# Fitting a nanobody to a polar patch on a DsrE family protein

Charged and polar groups are comfortable in water, so a binder that covers them has to offer partners in return. That is the problem at this site on a DsrE family protein from an unclassified Holdemania, where acids, amides and exposed backbone line two helices, a strand and the adjoining loops.

Target sequence: MKVIYHVDAMEAWAMALGNVRNMLDWLQHNQKDYEIEVLANGPAVRGYLPGILSDSLYVIMAQAKAEGVVFAACHNALRAQALDPKDLIEKTLVVPVGVIELAQKQQAGFAYIKP

Starting nanobody: EVQLLESGGGLVQPGGSLRLSCAASGRTSDDYYIGWFRQAPGKGREFVATINTVTGRTYYGDSVKGRFTISRDNSKNTAYLQMNSLRAEDTAVYYCAAKDPRSGIFRSAEYYQYWGQGTQVTVSS

In silico complex, binder last:
């Protein structure tokens, strides 16, 4: 199963992370291989800063990273938010252009989900 | 650089049990998958089982589900494969393998970066 989640608003992080956790639980129960990415652009890239989301959401994110979920930020969005990639939480992938990442993943057979 | 050392292979009668061990040494991250593939003569490598070292999530090949159990002891950087109800078709060289947690692709050997030397398991009367 190949899936890319698109998060473009800060208020969507809770649902996105809950959906990722539920998807991982289903995949383990069904013993399925997967590739899962969460791409943030727009203001949602701020969710990758320490202390911005609740502690419970960062726990879900850390567990998802340990299970092989890729968390990515659009570099153009970081610049628009006046953020330095060095200030992001650990194991955050920075991609040059978020919409290109979304388009290329979909062309590679990833299902697109916008919570 | 990770080095994997398997042990516990041998000769066992049908219906018997064996426990394989795989000790990881060298540079290790805290989060990775460790498990086993097996190769019978004239066949490709078959996925047996894998476990995530942080979350404890497990994945099993269809042919071993319900008979084999993978576990880990993180204090020893060691994974264990308990093999019960062994059958002649379980005869193979068993390879310990480890992968980075960059994807959830578990069944394909090409996604595993580190490999042990293999240990022979023979199920025969």
């Amino acid at each position: 199963m190949k899936v890319i989640y698109h998060v473009d608003a800060m208020e969507a992080w809770a649902m996105a992370l809950g959906n990722v956790r539920n998807m991982l639980d289903w995949l383990q129960h069904n013993q399925k291989d997967y590739e899962i990415e969460v791409l943030a652009n727009g203001p949602a890239v701020r969710g990758y800063l320490p202390g911005i989301l609740s502690d419970s959401l960062y726990v879900i994110m850390a567990q998802a990273k340990a299970e092989g979920v890729v968390f990515a930020a659009c570099h153009n969005a970081l610049r628009a938010q006046a953020l330095d990639p060095k200030d992001l939480i650990e194991k955050t992938l920075v991609v040059p252009v978020g919409v290109i990442e979304l388009a290329q993943k979909q062309q590679a057979g990833f299902a697109y989900i916008k919570p | 650089e990770v080095q994997l050392l398997e042990s516990g292979g041998g000769l066992v009668q049908p219906g018997g049990s064996l426990r394989l061990s795989c000790a990881a040494s060298g540079r290790t991250s805290d989060d990775y998958y460790i498990g086993w593939f097996r190769q019978a003569p004239g066949k490709g490598r078959e996925f047996v089982a894998t476990i995530n070292t942080v979350t404890g999530r497990t994945y099993y090949g269809d042919s071993v589900k319900g008979r084999f159990t993978i576990s880990r002891d993180n204090s020893k950087n060691t994974a264990y494969l308990q093999m019960n109800s062994l059958r002649a078709e379980d005869t193979a060289v068993y390879y310990c393998a480890a992968k980075d947690p960059r994807s959830g692709i578990f069944r394909s050997a090409e996604y595993y970066q580190y490999w042990g030397q293999g240990t022979q398991v023979t199920v025969s009367s």

Numbering runs sequentially along each chain, with no antibody scheme. All structures and binding effects here are computed predictions, not measurements.

Initially, the nanobody's CDR1 and CDR2 loops lie mostly against the target's helices, while CDR3 follows target residues 31 to 35. Each candidate mutates the best design so far, called the parent sequence.

## CDR3 along the target's backbone

What happens with Gly104Met and Arg107Phe, both in CDR3? The candidate ranks far worse. Its placement becomes too uncertain to read new contacts. In the parent sequence, Gly104 shares a backbone hydrogen bond with target Tyr34, and Arg107 forms a salt bridge with target Asp33. Either crowding the former or losing the latter could be responsible.

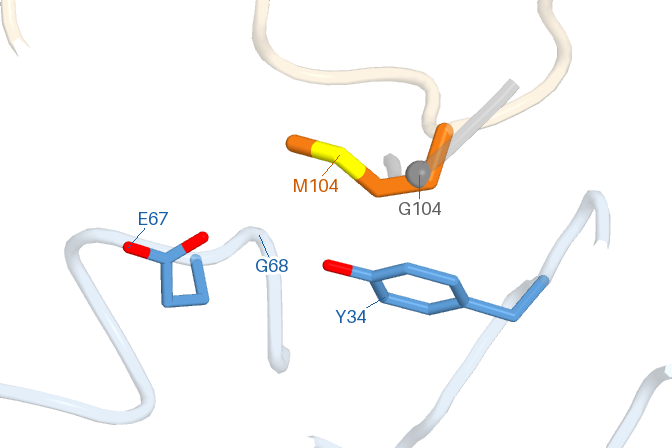
Gly104Met near target Tyr34, Glu67 and Gly68, with the old side chain gray, the new one orange and target residues blue. Each close-up shows one of several predicted models, with close polar atoms joined by dashes; the text counts only contacts that most of the models share.

How about Arg102Pro with Phe106Val, in the same loop? Predicted affinity decreases. Pro102 settles against target Ala66, where arginine contributed little, but Val106 gives up phenylalanine's contact with target Tyr34. Hydrogen bonds from binder Tyr33, Thr58 and Pro101 also disappear, suggesting a shifted fit.

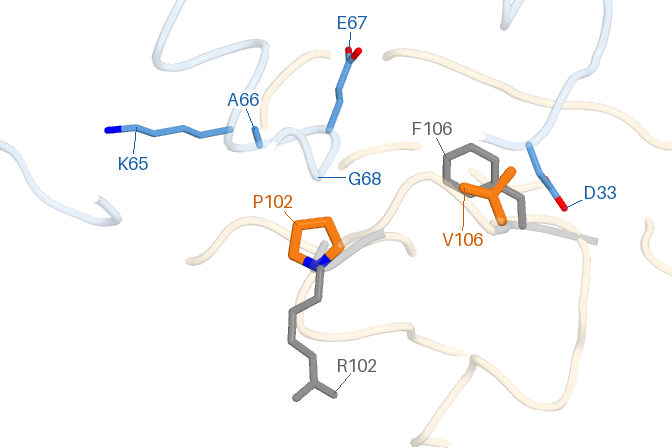
Arg102Pro and Phe106Val near target Asp33 and Ala66, with the old binder laid onto the new pose.

Can Asp31Glu in CDR1 accompany Gly104Arg? Predicted binding is much weaker, with no reliable arrangement of the complex. Glutamate keeps the charge that paired binder Asp31 with target Lys91, so suspicion falls more on the bulky replacement for glycine.

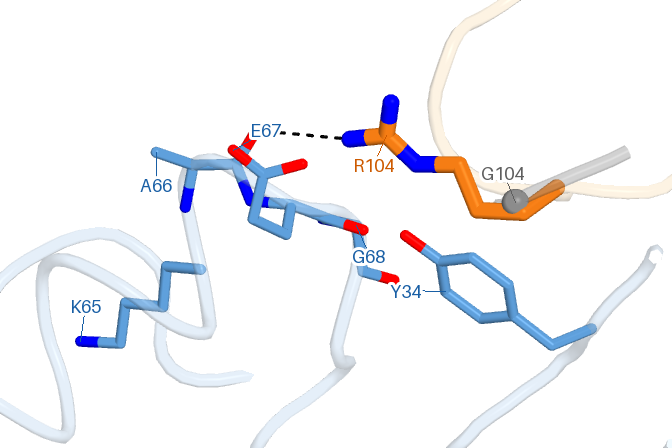
Gly104Arg beside target Tyr34, Glu67 and Gly68.

## CDR2 and CDR3 around the helices

What does Arg57Ala do alone in CDR2? Predicted affinity is about unchanged. Arginine lies across target Leu24 and Gln28 and forms salt bridges with Asp25 and Glu67, whereas alanine only grazes Gln28 and Glu67. Perhaps those bridges merely repay the cost of pulling charges out of water.

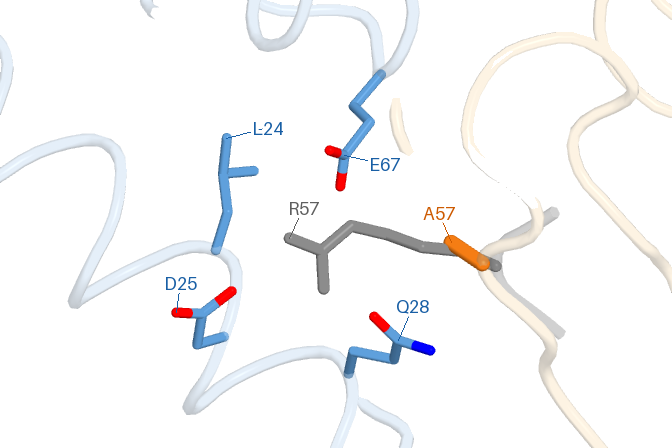
Arg57Ala facing target Leu24, Asp25, Gln28 and Glu67.

And Tyr59Lys with Gly104Asp? This pair is predicted to impair binding severely, leaving the pose unresolved. It removes an aromatic ring resting on target Gln28 and Gln31, and introduces an acid near target Glu67, where repulsion is plausible.

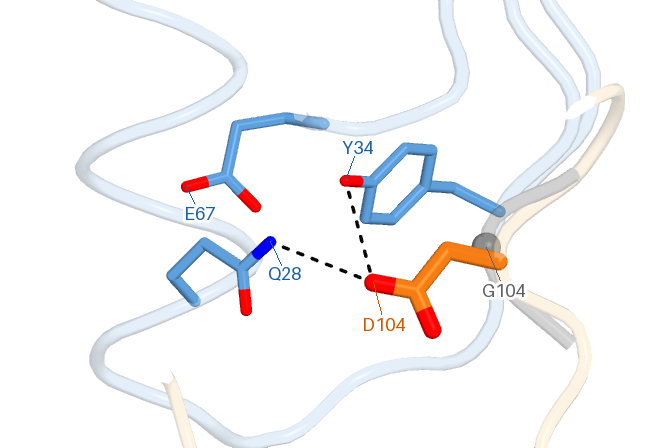
Gly104Asp with target Gln28, Tyr34 and Glu67.

How do Arg57Ile and Gly104His fare? The candidate ranks far worse and cannot be placed with confidence. Since the binder could spare Arg57, histidine is the likelier culprit: the close backbone approach to target Tyr34 may leave no room for a side chain.

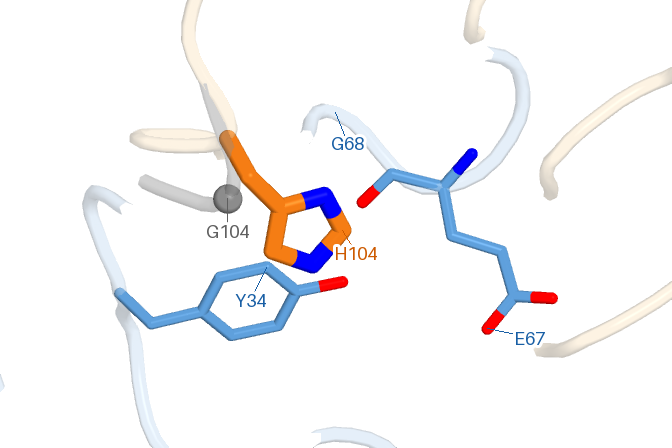
Gly104His near target Tyr34, Glu67 and Gly68.

What if Thr55Ile in CDR2 joins Ser103Leu in CDR3? Predicted affinity decreases sharply, and no dependable pose emerges. Isoleucine cannot make threonine's hydrogen bond to target Glu67, while leucine adds bulk where serine skimmed target Tyr34 and Gly68. Their effects cannot be separated.

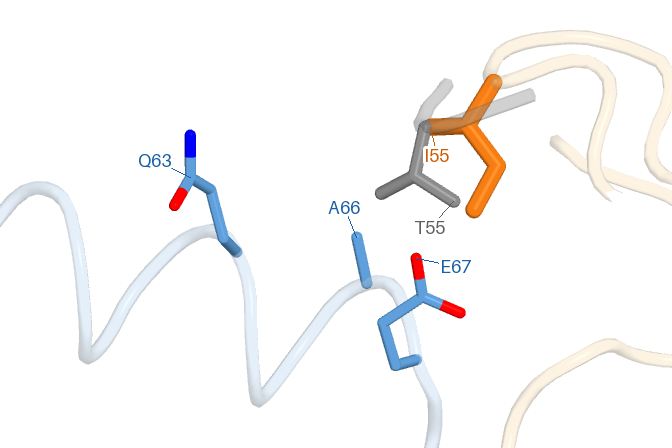
Thr55Ile beside target Gln63, Ala66 and Glu67.

Can Arg57Thr and Arg107Gly stand in for two arginines? Predicted binding is weaker. Thr57 still touches target Gln28 and hydrogen-bonds to Glu67, but Gly107 loses the salt bridge to target Asp33 and the bond to Gln31's backbone. Given the neutral result for Arg57Ala, position 107 probably accounts for more of the loss.

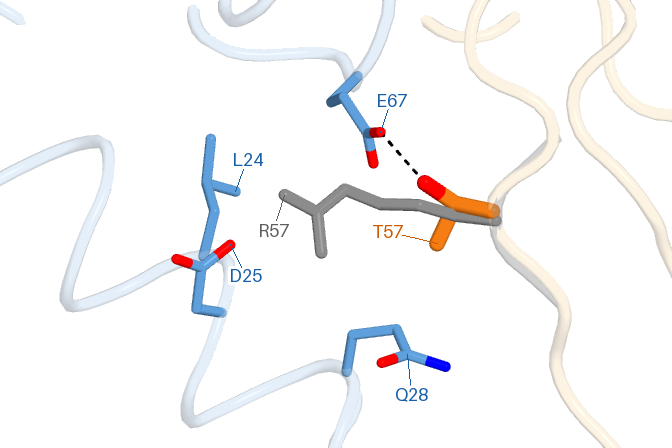
Arg57Thr facing target Leu24, Asp25, Gln28 and Glu67.

## The loop and strand from Gln31 to Glu35

What about Gly104Asp with Arg107Lys? The candidate ranks far worse, without a trustworthy pose. Lysine preserves a positive charge for target Asp33, so the recurring loss of Gly104 again looks like the larger problem.

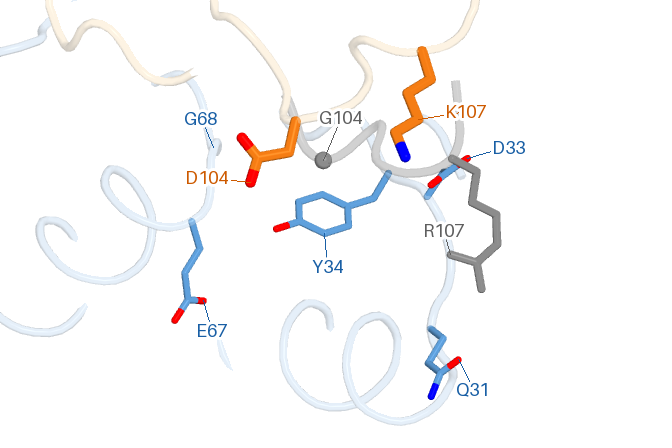
Gly104Asp and Arg107Lys near target Gln31, Asp33, Tyr34 and Glu67.

How does CDR3 respond to Ser103Asn and Ile105Arg? Predicted affinity increases, and both mutations enter the parent sequence. Isoleucine lay against the target's acidic Asp33 and Glu35; arginine forms a salt bridge with Glu35, despite the nearby positive charge of target Lys2. Asn103 makes only glancing contact, while binder Phe106 and Arg107 gain contacts with Asp33. Charge pairing is a plausible explanation, though neither mutation is tested alone.

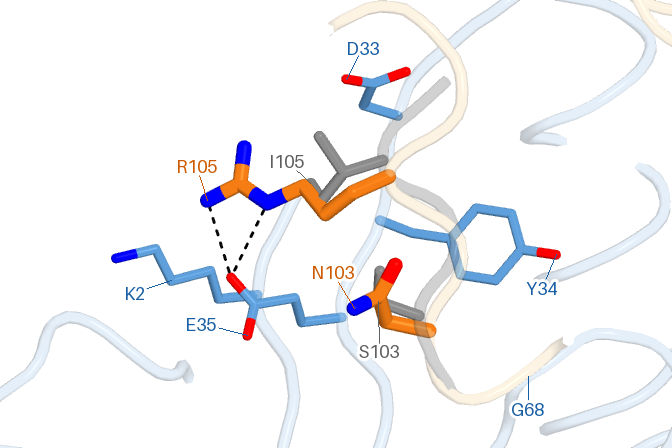
Ile105Arg and Ser103Asn near target Lys2, Asp33, Tyr34 and Glu35.

What follows from Asn52Gln in CDR2 plus Phe106Arg? Predicted binding is far weaker, and the binder's position is uncertain. The longer glutamine may misplace the amide that bonded to target Ala66's backbone, and arginine brings positive charge to where phenylalanine touched target Lys32.

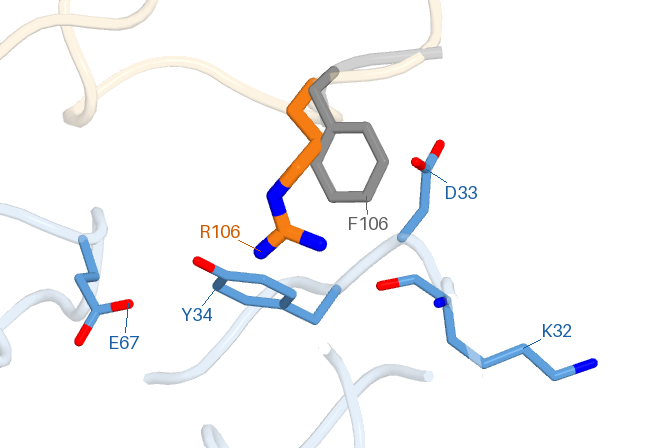
Phe106Arg near target Lys32, Asp33 and Tyr34, with the variant laid onto the earlier design's pose.

## CDR1 at Glu67, with its CDR3 neighbours

Is there room for Tyr33Ile and Asn103Thr? The candidate ranks much worse. Binder Tyr33 rested on target Glu67 and hydrogen-bonded to its backbone and to target Tyr34; isoleucine makes no lasting contact. Thr103 remains peripheral, and binder Asp31 and Pro101 lose touch with target Ala66. The ring may help seat this whole region.

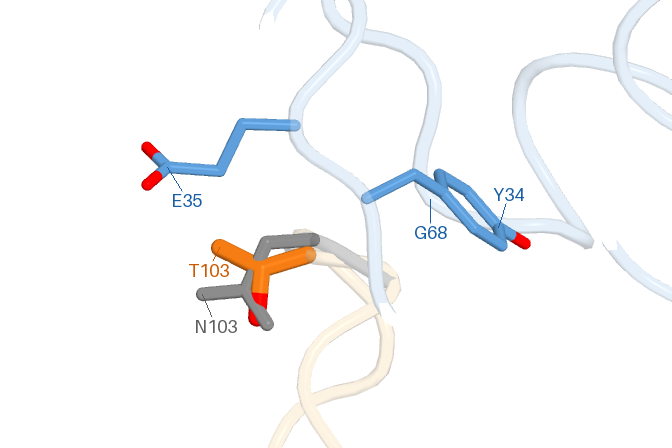
Asn103Thr beside target Tyr34, Glu35 and Gly68.

What about Tyr33Arg with Arg107Phe? Together they are predicted to impair binding. Arg33 gains a salt bridge to target Glu67 but loses tyrosine's hydrogen bonds and ring contact. Phe107 lies along target Gln31, Lys32 and Asp33 without arginine's hydrogen bonds. The new charge pair apparently cannot cover these losses.

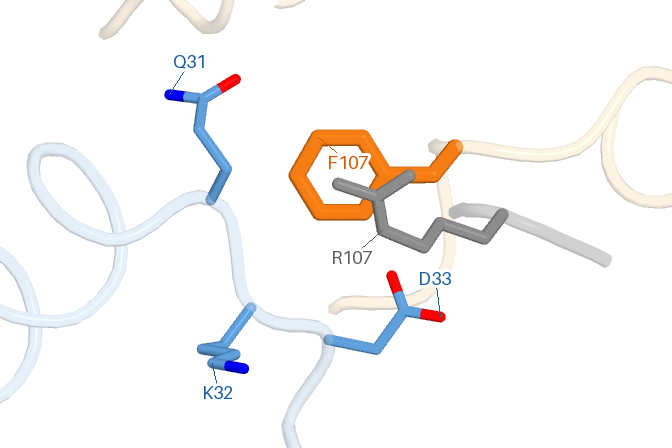
Arg107Phe alongside target Gln31, Lys32 and Asp33.

How do Tyr33Phe and, in CDR3, Asp100Glu compare? The candidate ranks better and becomes the parent sequence. Phe33 keeps the ring against target Glu67 without tyrosine's hydrogen bonds, and binder Thr58 gains a backbone bond to target Gln28. Neither acid at 100 consistently touches the target. The hydroxyl seems dispensable, but the contacts do not reveal which mutation helps.

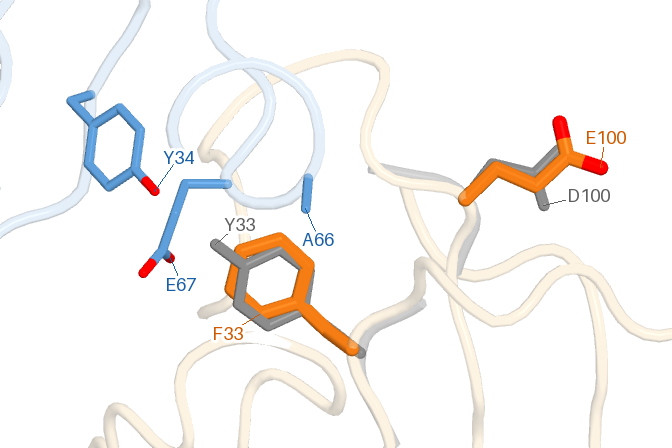
Tyr33Phe and Asp100Glu, with target Tyr34, Ala66 and Glu67.

## CDR3 near Asp33 and beyond

What does Phe106Leu do by itself? Predicted binding is stronger, so leucine is carried forward. It keeps the backbone hydrogen bond to target Asp33 while shedding the ring's contacts with Lys32 and Asp33. The gain belongs to this mutation, although the contacts do not explain it.

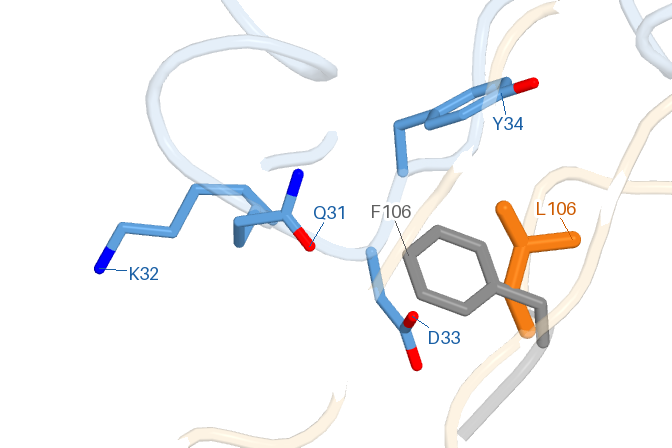
Phe106Leu near target Gln31, Lys32, Asp33 and Tyr34.

What if Leu106Phe restores the ring, alongside Tyr111Ala? Predicted affinity decreases. The ring's contacts with target Lys32 and Asp33 return, but binder Arg105 loses its salt bridge to target Glu35. Position 111 stays clear of the target with either residue. The result fits a preference for leucine, though Tyr111 may also support the loop.

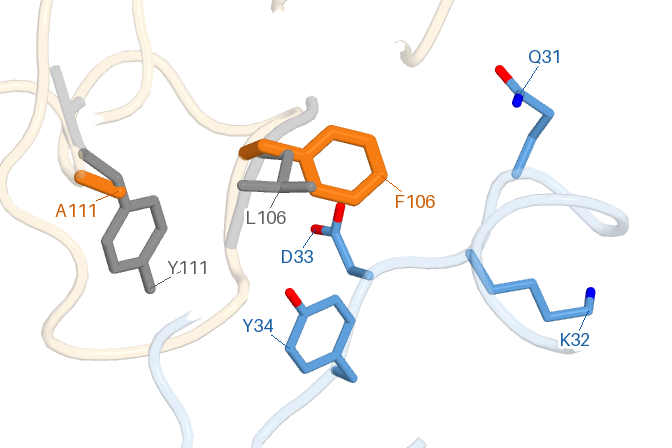
Leu106Phe and Tyr111Ala, with target Gln31, Lys32, Asp33 and Tyr34.

How about Tyr59Phe with Gly104Asn? This candidate ranks far worse, with no credible pose. Phenylalanine retains the ring that lay on target Gln28, so the evidence again points to position 104, where even a small neutral amide may not fit.

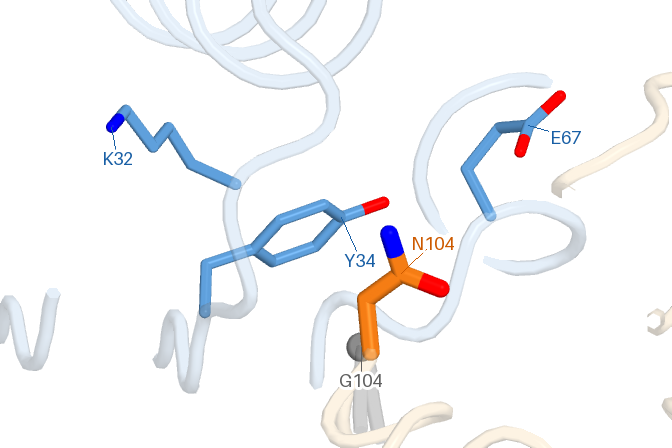
Gly104Asn near target Lys32, Tyr34 and Glu67.

Does Gln113Asp, toward the end of CDR3, matter? Predicted binding is essentially the same. Neither side chain engages the target, and the parent sequence stays as it is.

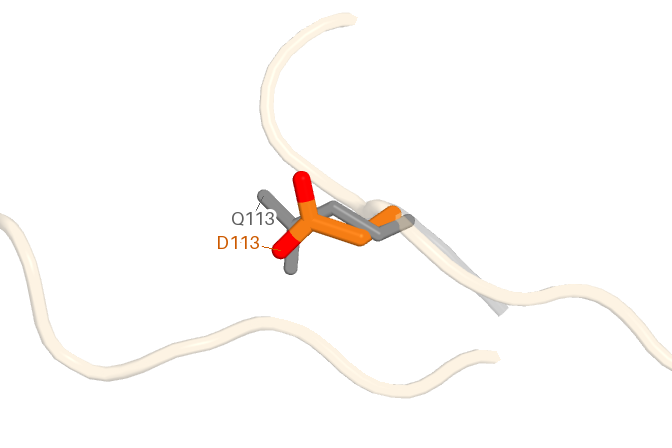
Gln113Asp, with no target residue close enough to be drawn.

## What this target wants

The best design carries Tyr33Phe, Asp100Glu, Ser103Asn, Ile105Arg and Phe106Leu. It ranks far better than the start, and its interface is predicted with confidence.

Final sequence: EVQLLESGGGLVQPGGSLRLSCAASGRTSDDYFIGWFRQAPGKGREFVATINTVTGRTYYGDSVKGRFTISRDNSKNTAYLQMNSLRAEDTAVYYCAAKEPRNGRLRSAEYYQYWGQGTQVTVSS

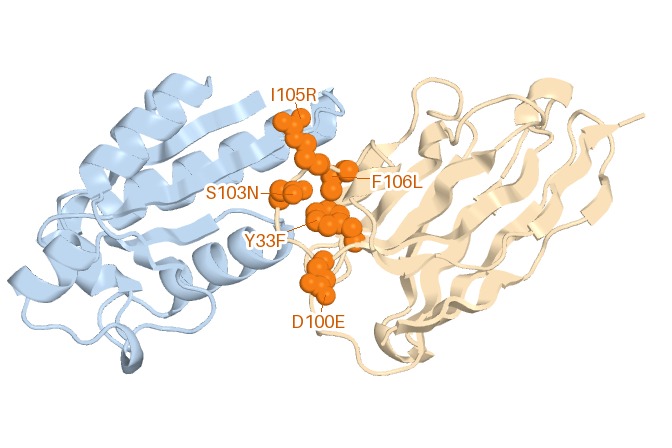
The whole final complex, with the target pale blue, the binder pale orange and side chains that differ from the start as orange spheres.

The predictions favor a CDR3 whose backbone hydrogen-bonds to target Asp33 and Tyr34, with glycine at binder position 104. Every replacement there accompanies a large drop in rank, though always with a second mutation. Next door, they favor arginine at 105 for target Glu35, leucine over phenylalanine at 106, and arginine retained at 107 beside target Asp33.

At the helices, they favor an aromatic ring at binder position 33 against target Glu67. The short polar side chains of binder Asn52 and Thr55, which bond to target Ala66 and Glu67, look worth keeping, as do Asp31 opposite target Lys91 and Tyr59 on target Gln28, although none is tested alone.

Above all, the predictions discourage adding a side chain at 104 or removing the ring at 33. They also caution against judging a residue by its contacts alone: Arg57 can lose its salt bridges with little change in predicted affinity.